# Designing a minibinder for a DUF5640 protein

The target is a DUF5640 domain-containing protein from Bacteroides thetaiotaomicron.

Target sequence: MSNSIGGCSSDDDDWMDLDSKHLVGTWSTGTEGTHKYLKFENDGTGYYALLNGASFLTNYLFTYEISGDNINIEITYSDDGNKLKGQKKVWECLFSKDILKIKNGSEDGTYKRVE

Starting binder: SEEAEKVLFEIIEETFERLKERGYKFAPGRKFAIAAQLKKEGEKIIPILTVFVQPELTEEEIEIIKDAVEEVIEEKEDYKGKIRIKIDRLPVLQ

All structures and binding effects here are computed, not measured.

## The binder's strands

Trial 1, D88A, is predicted to weaken binding greatly, so the starting design remains the reference. Binder Asp88, in strand 3, forms a salt bridge with target Lys39 while lying near the like-charged Glu41. With alanine, the binder cannot be placed reliably. The attraction plausibly matters more than the neighbouring repulsion.

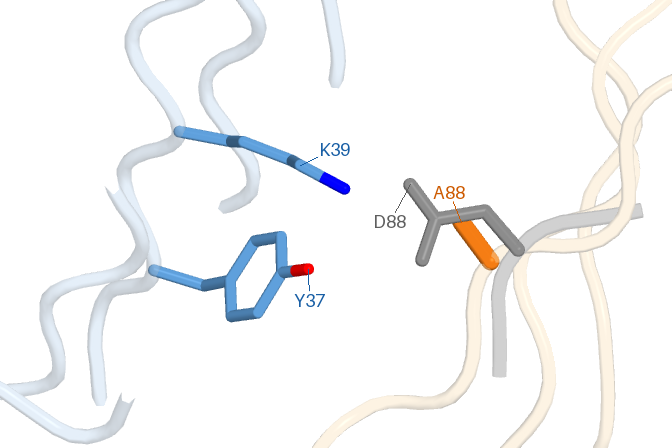
D88A near target Tyr37 and Lys39, with the old side chain gray, the new one orange and target residues blue. In every panel, a dashed line is a polar contact in that particular model; the description keeps to bonds found in a majority of the models.

Trial 2 combines K20I and A36G, and predicted affinity is much higher. Both edits enter the reference. Binder position 20, in helix 1, makes no lasting target contact as either residue. In strand 1, Ala36 rests against target Tyr77, whereas glycine only grazes Tyr77 and Leu61. Binder Gln37 gains contact with Leu61, and binder Glu5 with target Lys85. Removing a methyl group may let the strand settle, but neither edit is tested alone.

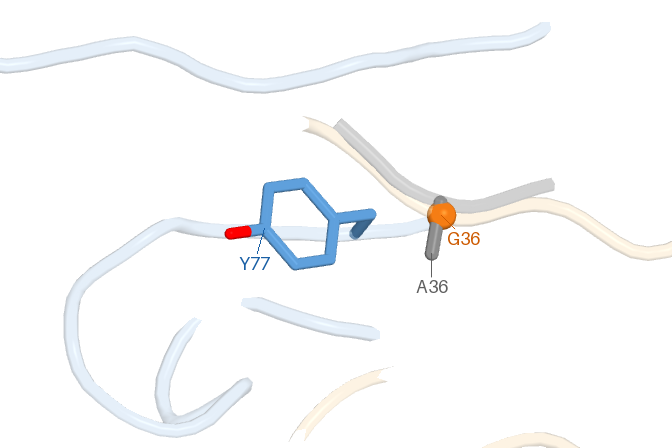
A36G beside target Tyr77.

Trial 3, F52K, is predicted to weaken binding and is dropped. Binder Phe52, in strand 2, lies against target Tyr47, Phe56 and Leu61. Lysine keeps the aromatic neighbours but loses Leu61, and the salt bridge from binder Lys39 to target Asp43 disappears. A flexible, charged chain probably suits this hydrophobic patch less well than a ring.

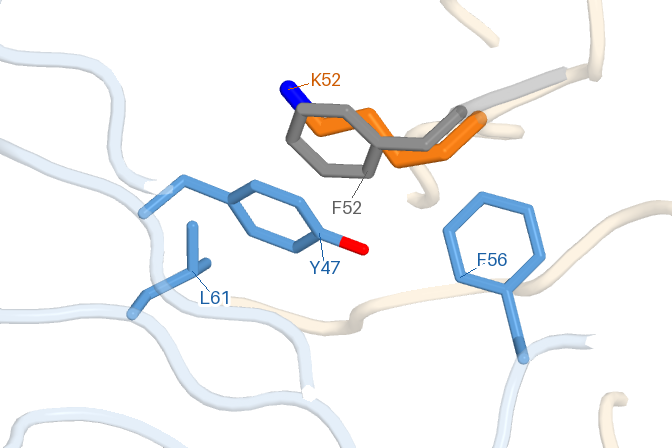
F52K among target Tyr47, Phe56 and Leu61.

With I34K and G36A in trial 4, predicted affinity is far lower, and neither is kept. In the reference, the backbone of binder Ile34 hydrogen-bonds to target Tyr77, while Gly36 skims Tyr77 and Leu61. The variant has no dependable placement. Lysine could offer the same backbone bond, so it may instead disturb the support for strand 1, but restoring Ala36 could also contribute.

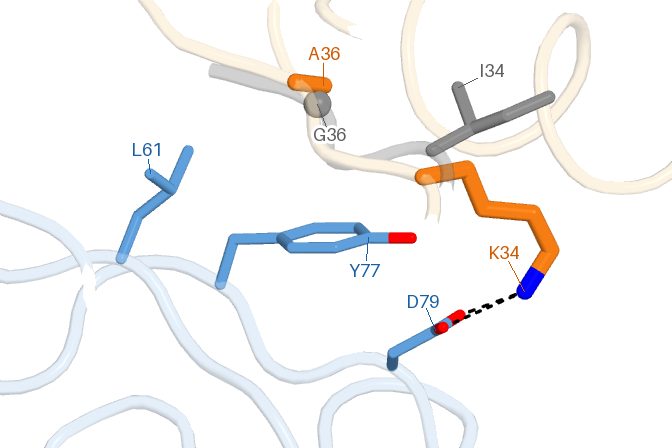
I34K and G36A near target Leu61, Tyr77 and Asp79.

Trial 5, F32H, is predicted to weaken binding severely and is set aside. Binder Phe32, in strand 1, only brushes target Phe56, yet histidine leaves the binding arrangement uncertain. So light a contact hardly explains the loss. The hydrophobic ring may help hold the binder itself in shape.

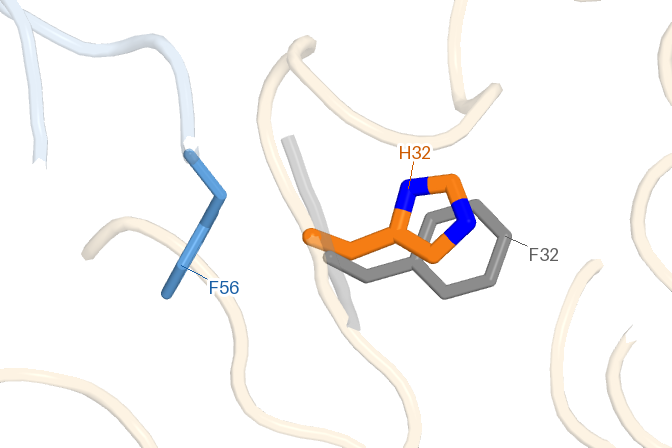
F32H beside target Phe56.

Trial 6 pairs F32L with Q94F. Predicted affinity is lower, and the reference stands. Binder Leu32 brushes target Phe56 as phenylalanine does, and the C-terminal residue stays in marginal contact with target Thr31. These contacts do not explain the decline, and either edit could be responsible.

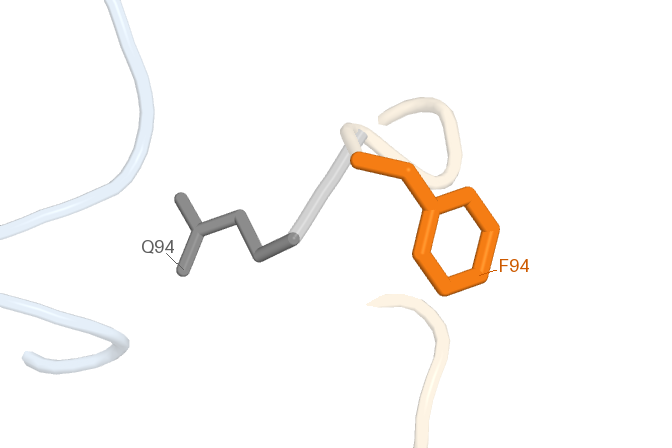
Q94F, with the old binder laid onto the new pose and no target residue close enough to draw.

## The helices and the loop before strand 1

Trial 7, F9A, is predicted to weaken binding and is not retained. From helix 1, binder Phe9 covers target Tyr77, Asp79 and Gly81. Alanine only just reaches target Asn82, and binder Glu5 no longer rests against target Lys85. A methyl group probably leaves too much of this surface uncovered.

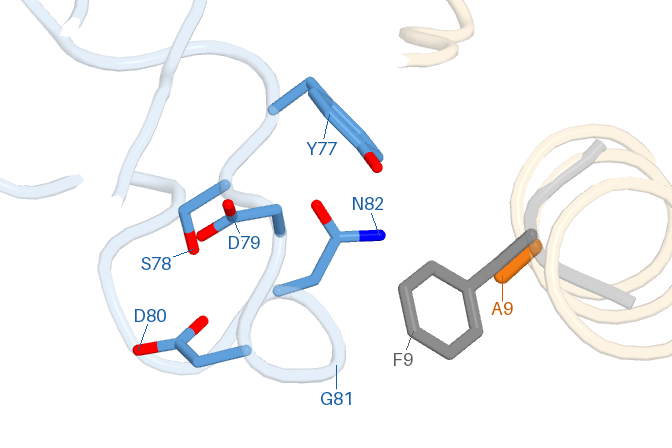
F9A beside the target stretch from Tyr77 to Asn82.

Trial 8, G29E, is predicted to strengthen binding and joins K20I and A36G in the reference. Binder position 29, in helix 2, hydrogen-bonds through its backbone to target Ser55 both before and after, so no new contact accounts for the gain. Glutamate favors a helix more than glycine does and may steady the backbone that makes this bond.

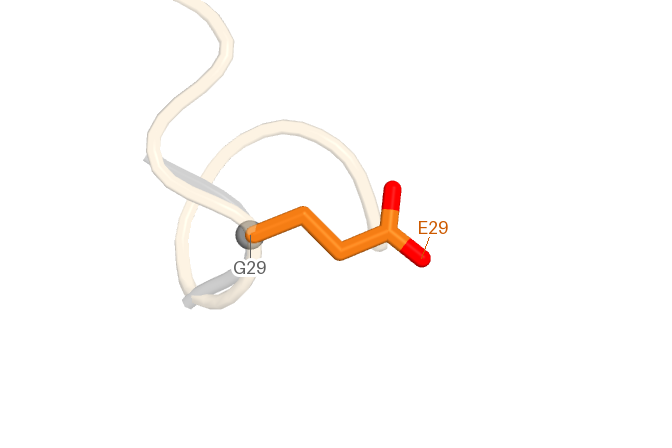
G29E, with no target residue close enough to draw.

In trial 9, R30H and E56I together leave predicted affinity about the same, and neither is adopted. Binder Arg30, in a loop, makes backbone and side-chain hydrogen bonds to the backbone of target Phe56, plus a salt bridge with Asp79. Histidine retains only the bond between backbones. Binder position 56, also in a loop, grazes target Ala54 either way. The arginine's extra interactions may be dispensable, unless Ile56 offsets their loss.

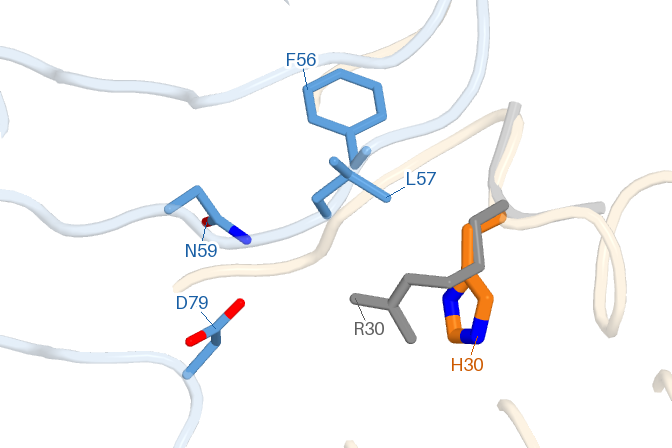
R30H near target Phe56, Leu57, Asn59 and Asp79.

Predicted affinity is essentially unchanged by F9N in trial 10, and the reference keeps Phe9. Its ring lies against target Tyr77 and Gly81, while asparagine touches these and Asn82 only lightly. A ring is therefore not strictly needed. Asparagine, longer and more polar than alanine, may suit the edge of this target loop better, although F9A was tested before Glu29 was present.

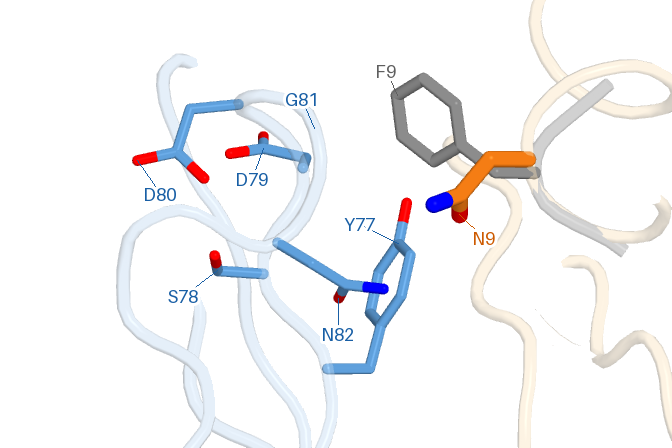
F9N beside the target stretch from Tyr77 to Asn82.

## Strand 2 and the loops

Trial 11 brings together E13K and F52K, which are predicted to weaken binding and are discarded. Binder position 13, in helix 1, has no persistent target contact with either charge. Lys52 still meets target Tyr47 and Phe56, but binder Pro91 loses target Thr26, and binder Asp88 is no longer close to target Glu41. The earlier F52K result makes Lys52 the likelier cause.

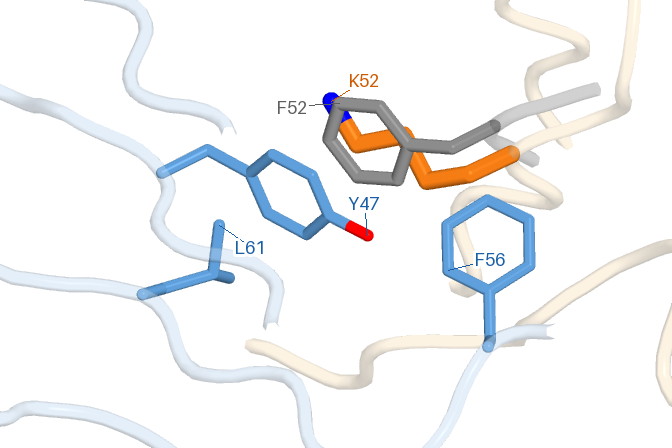
F52K, made alongside E13K, among target Tyr47, Phe56 and Leu61.

Trial 12 tests F52K alone on the present reference. Predicted affinity is again lower, so Phe52 stays. Lysine still lies against target Tyr47 and Phe56, and binder Asp88 again separates from target Glu41. Easing that repulsion apparently cannot make up for losing the ring. Keeping the same neighbours does not guarantee an equally good fit.

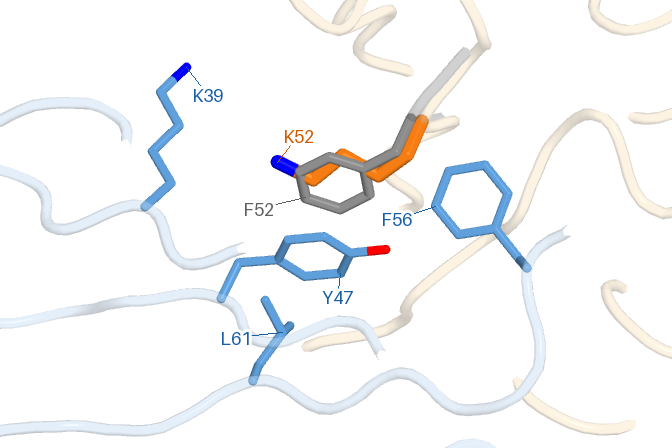
F52K near target Lys39, Tyr47, Phe56 and Leu61.

The combination of F52K and Q54M in trial 13 is predicted to weaken binding and goes no further. Binder Gln54, in a loop, hydrogen-bonds to the backbone of target Ala54 and rests against Ala54 and Phe56. Methionine keeps the packing but not the bond. Lys52 remains against target Tyr47 and Phe56, and binder Leu93 gains target Tyr37. Methionine does not rescue the lysine variant.

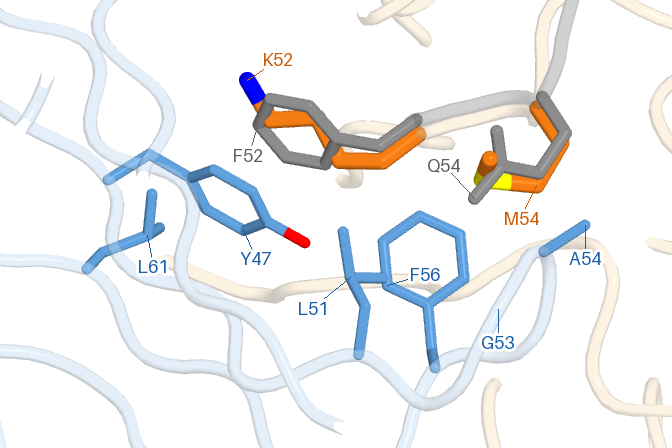
Q54M and F52K near target Tyr47, Leu51, Ala54, Phe56 and Leu61.

Trial 14 makes F52A and P91K. Predicted affinity is much lower, and both are left behind. Binder Ala52 still touches target Tyr47 and Phe56, though it has far less surface to offer. Binder Pro91, in the C-terminal loop, nestles against target Thr26, Tyr37, Val114 and Glu115. Lysine keeps only Glu115, with which it forms a salt bridge, and contact with target Thr31 passes from binder Leu93 to Val92. The new charge pair seems a poor exchange for the combined loss of packing, but the edits cannot be separated.

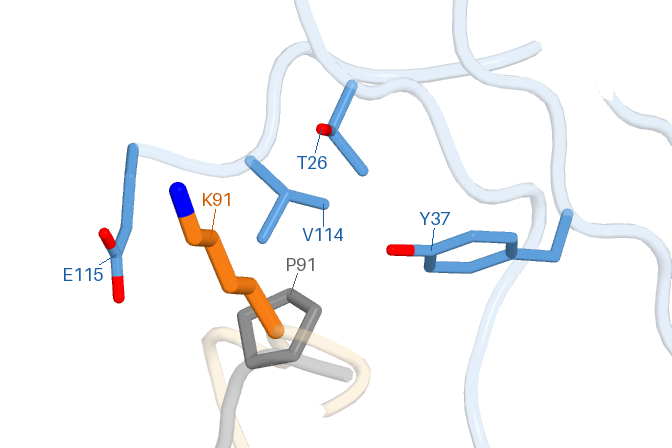
P91K near target Thr26, Tyr37, Val114 and Glu115.

Q54M by itself, in trial 15, has little effect on predicted affinity and is not taken up. Methionine preserves the packing against target Ala54 and Phe56. The glutamine's hydrogen bond goes, but binder Lys31 now bonds to the Ala54 backbone and may compensate. This points to Lys52 as the cause of the loss in trial 13.

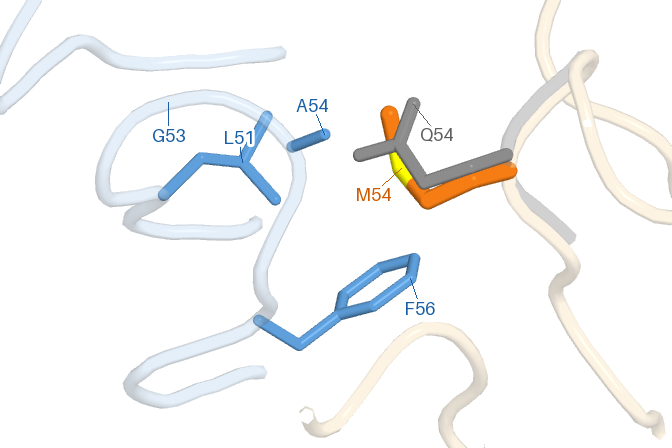
Q54M near target Leu51, Gly53, Ala54 and Phe56.

## Helix 1

Trial 16, L8Q, leaves predicted affinity roughly level, and the reference is unchanged. Neither side chain at binder position 8 makes sustained contact with the target. Elsewhere, binder Leu93 gains target Ser28 while binder Gln37 loses target Leu61, shifts with no evident net effect.

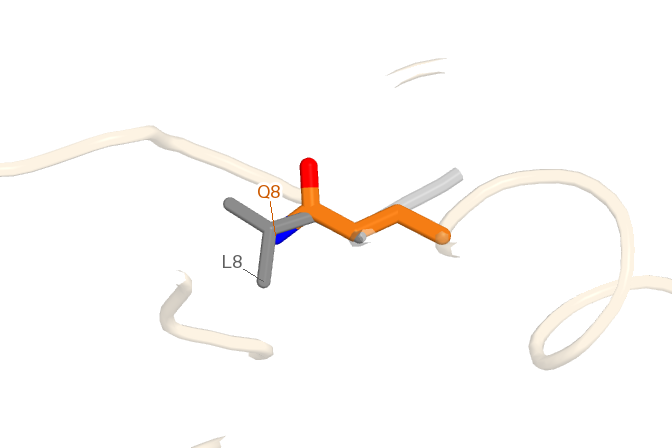
L8Q, with no target residue close enough to draw.

## What the target asks of a binder

The best design overall comes from trial 8 and carries K20I, A36G and G29E. Its interface is modelled with confidence, and its predicted affinity is much higher than that of the starting binder.

Final binder: SEEAEKVLFEIIEETFERLIERGYKFAPERKFAIAGQLKKEGEKIIPILTVFVQPELTEEEIEIIKDAVEEVIEEKEDYKGKIRIKIDRLPVLQ

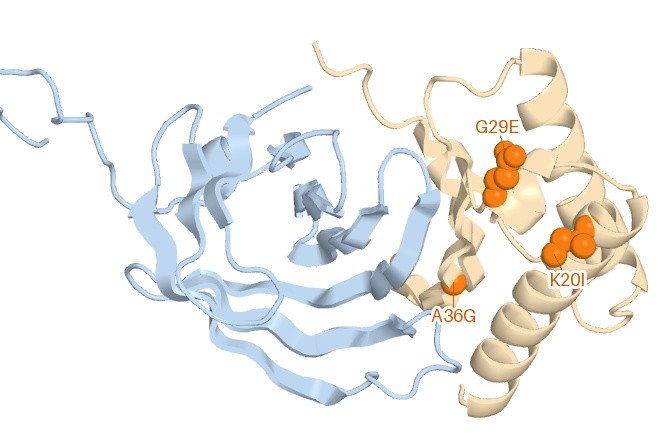
The final complex, with the target pale blue, the binder pale orange and side chains that differ from the start as orange spheres.

The predictions favor hydrophobic cover for the target's aromatic residues. Binder Phe52 meets Tyr47 and Phe56, Ala33 and Leu90 also meet Phe56, and Phe9, Ile12 and Ala35 meet Tyr77. Binder Pro91 and Leu93 extend the interface toward target Val114. Of these positions, only 9 and 52 are tested singly. Position 52 prefers its ring to lysine, while position 9 accepts asparagine but fares worse with alanine.

The predictions also favor an acidic residue at binder position 88, facing target Lys39, and phenylalanine at position 32. Backbone hydrogen bonds from binder positions 29, 30 and 34 hold target Ser55, Phe56 and Tyr77, with glutamate preferred to glycine at 29. Ile20 and Gly36 are supported only as a pair. Binder position 8 tolerates glutamine, and position 54 methionine.

The edits to avoid on these predictions are D88A, F32H, F52K and F9A, along with the pairs I34K/G36A, F52A/P91K and F32L/Q94F.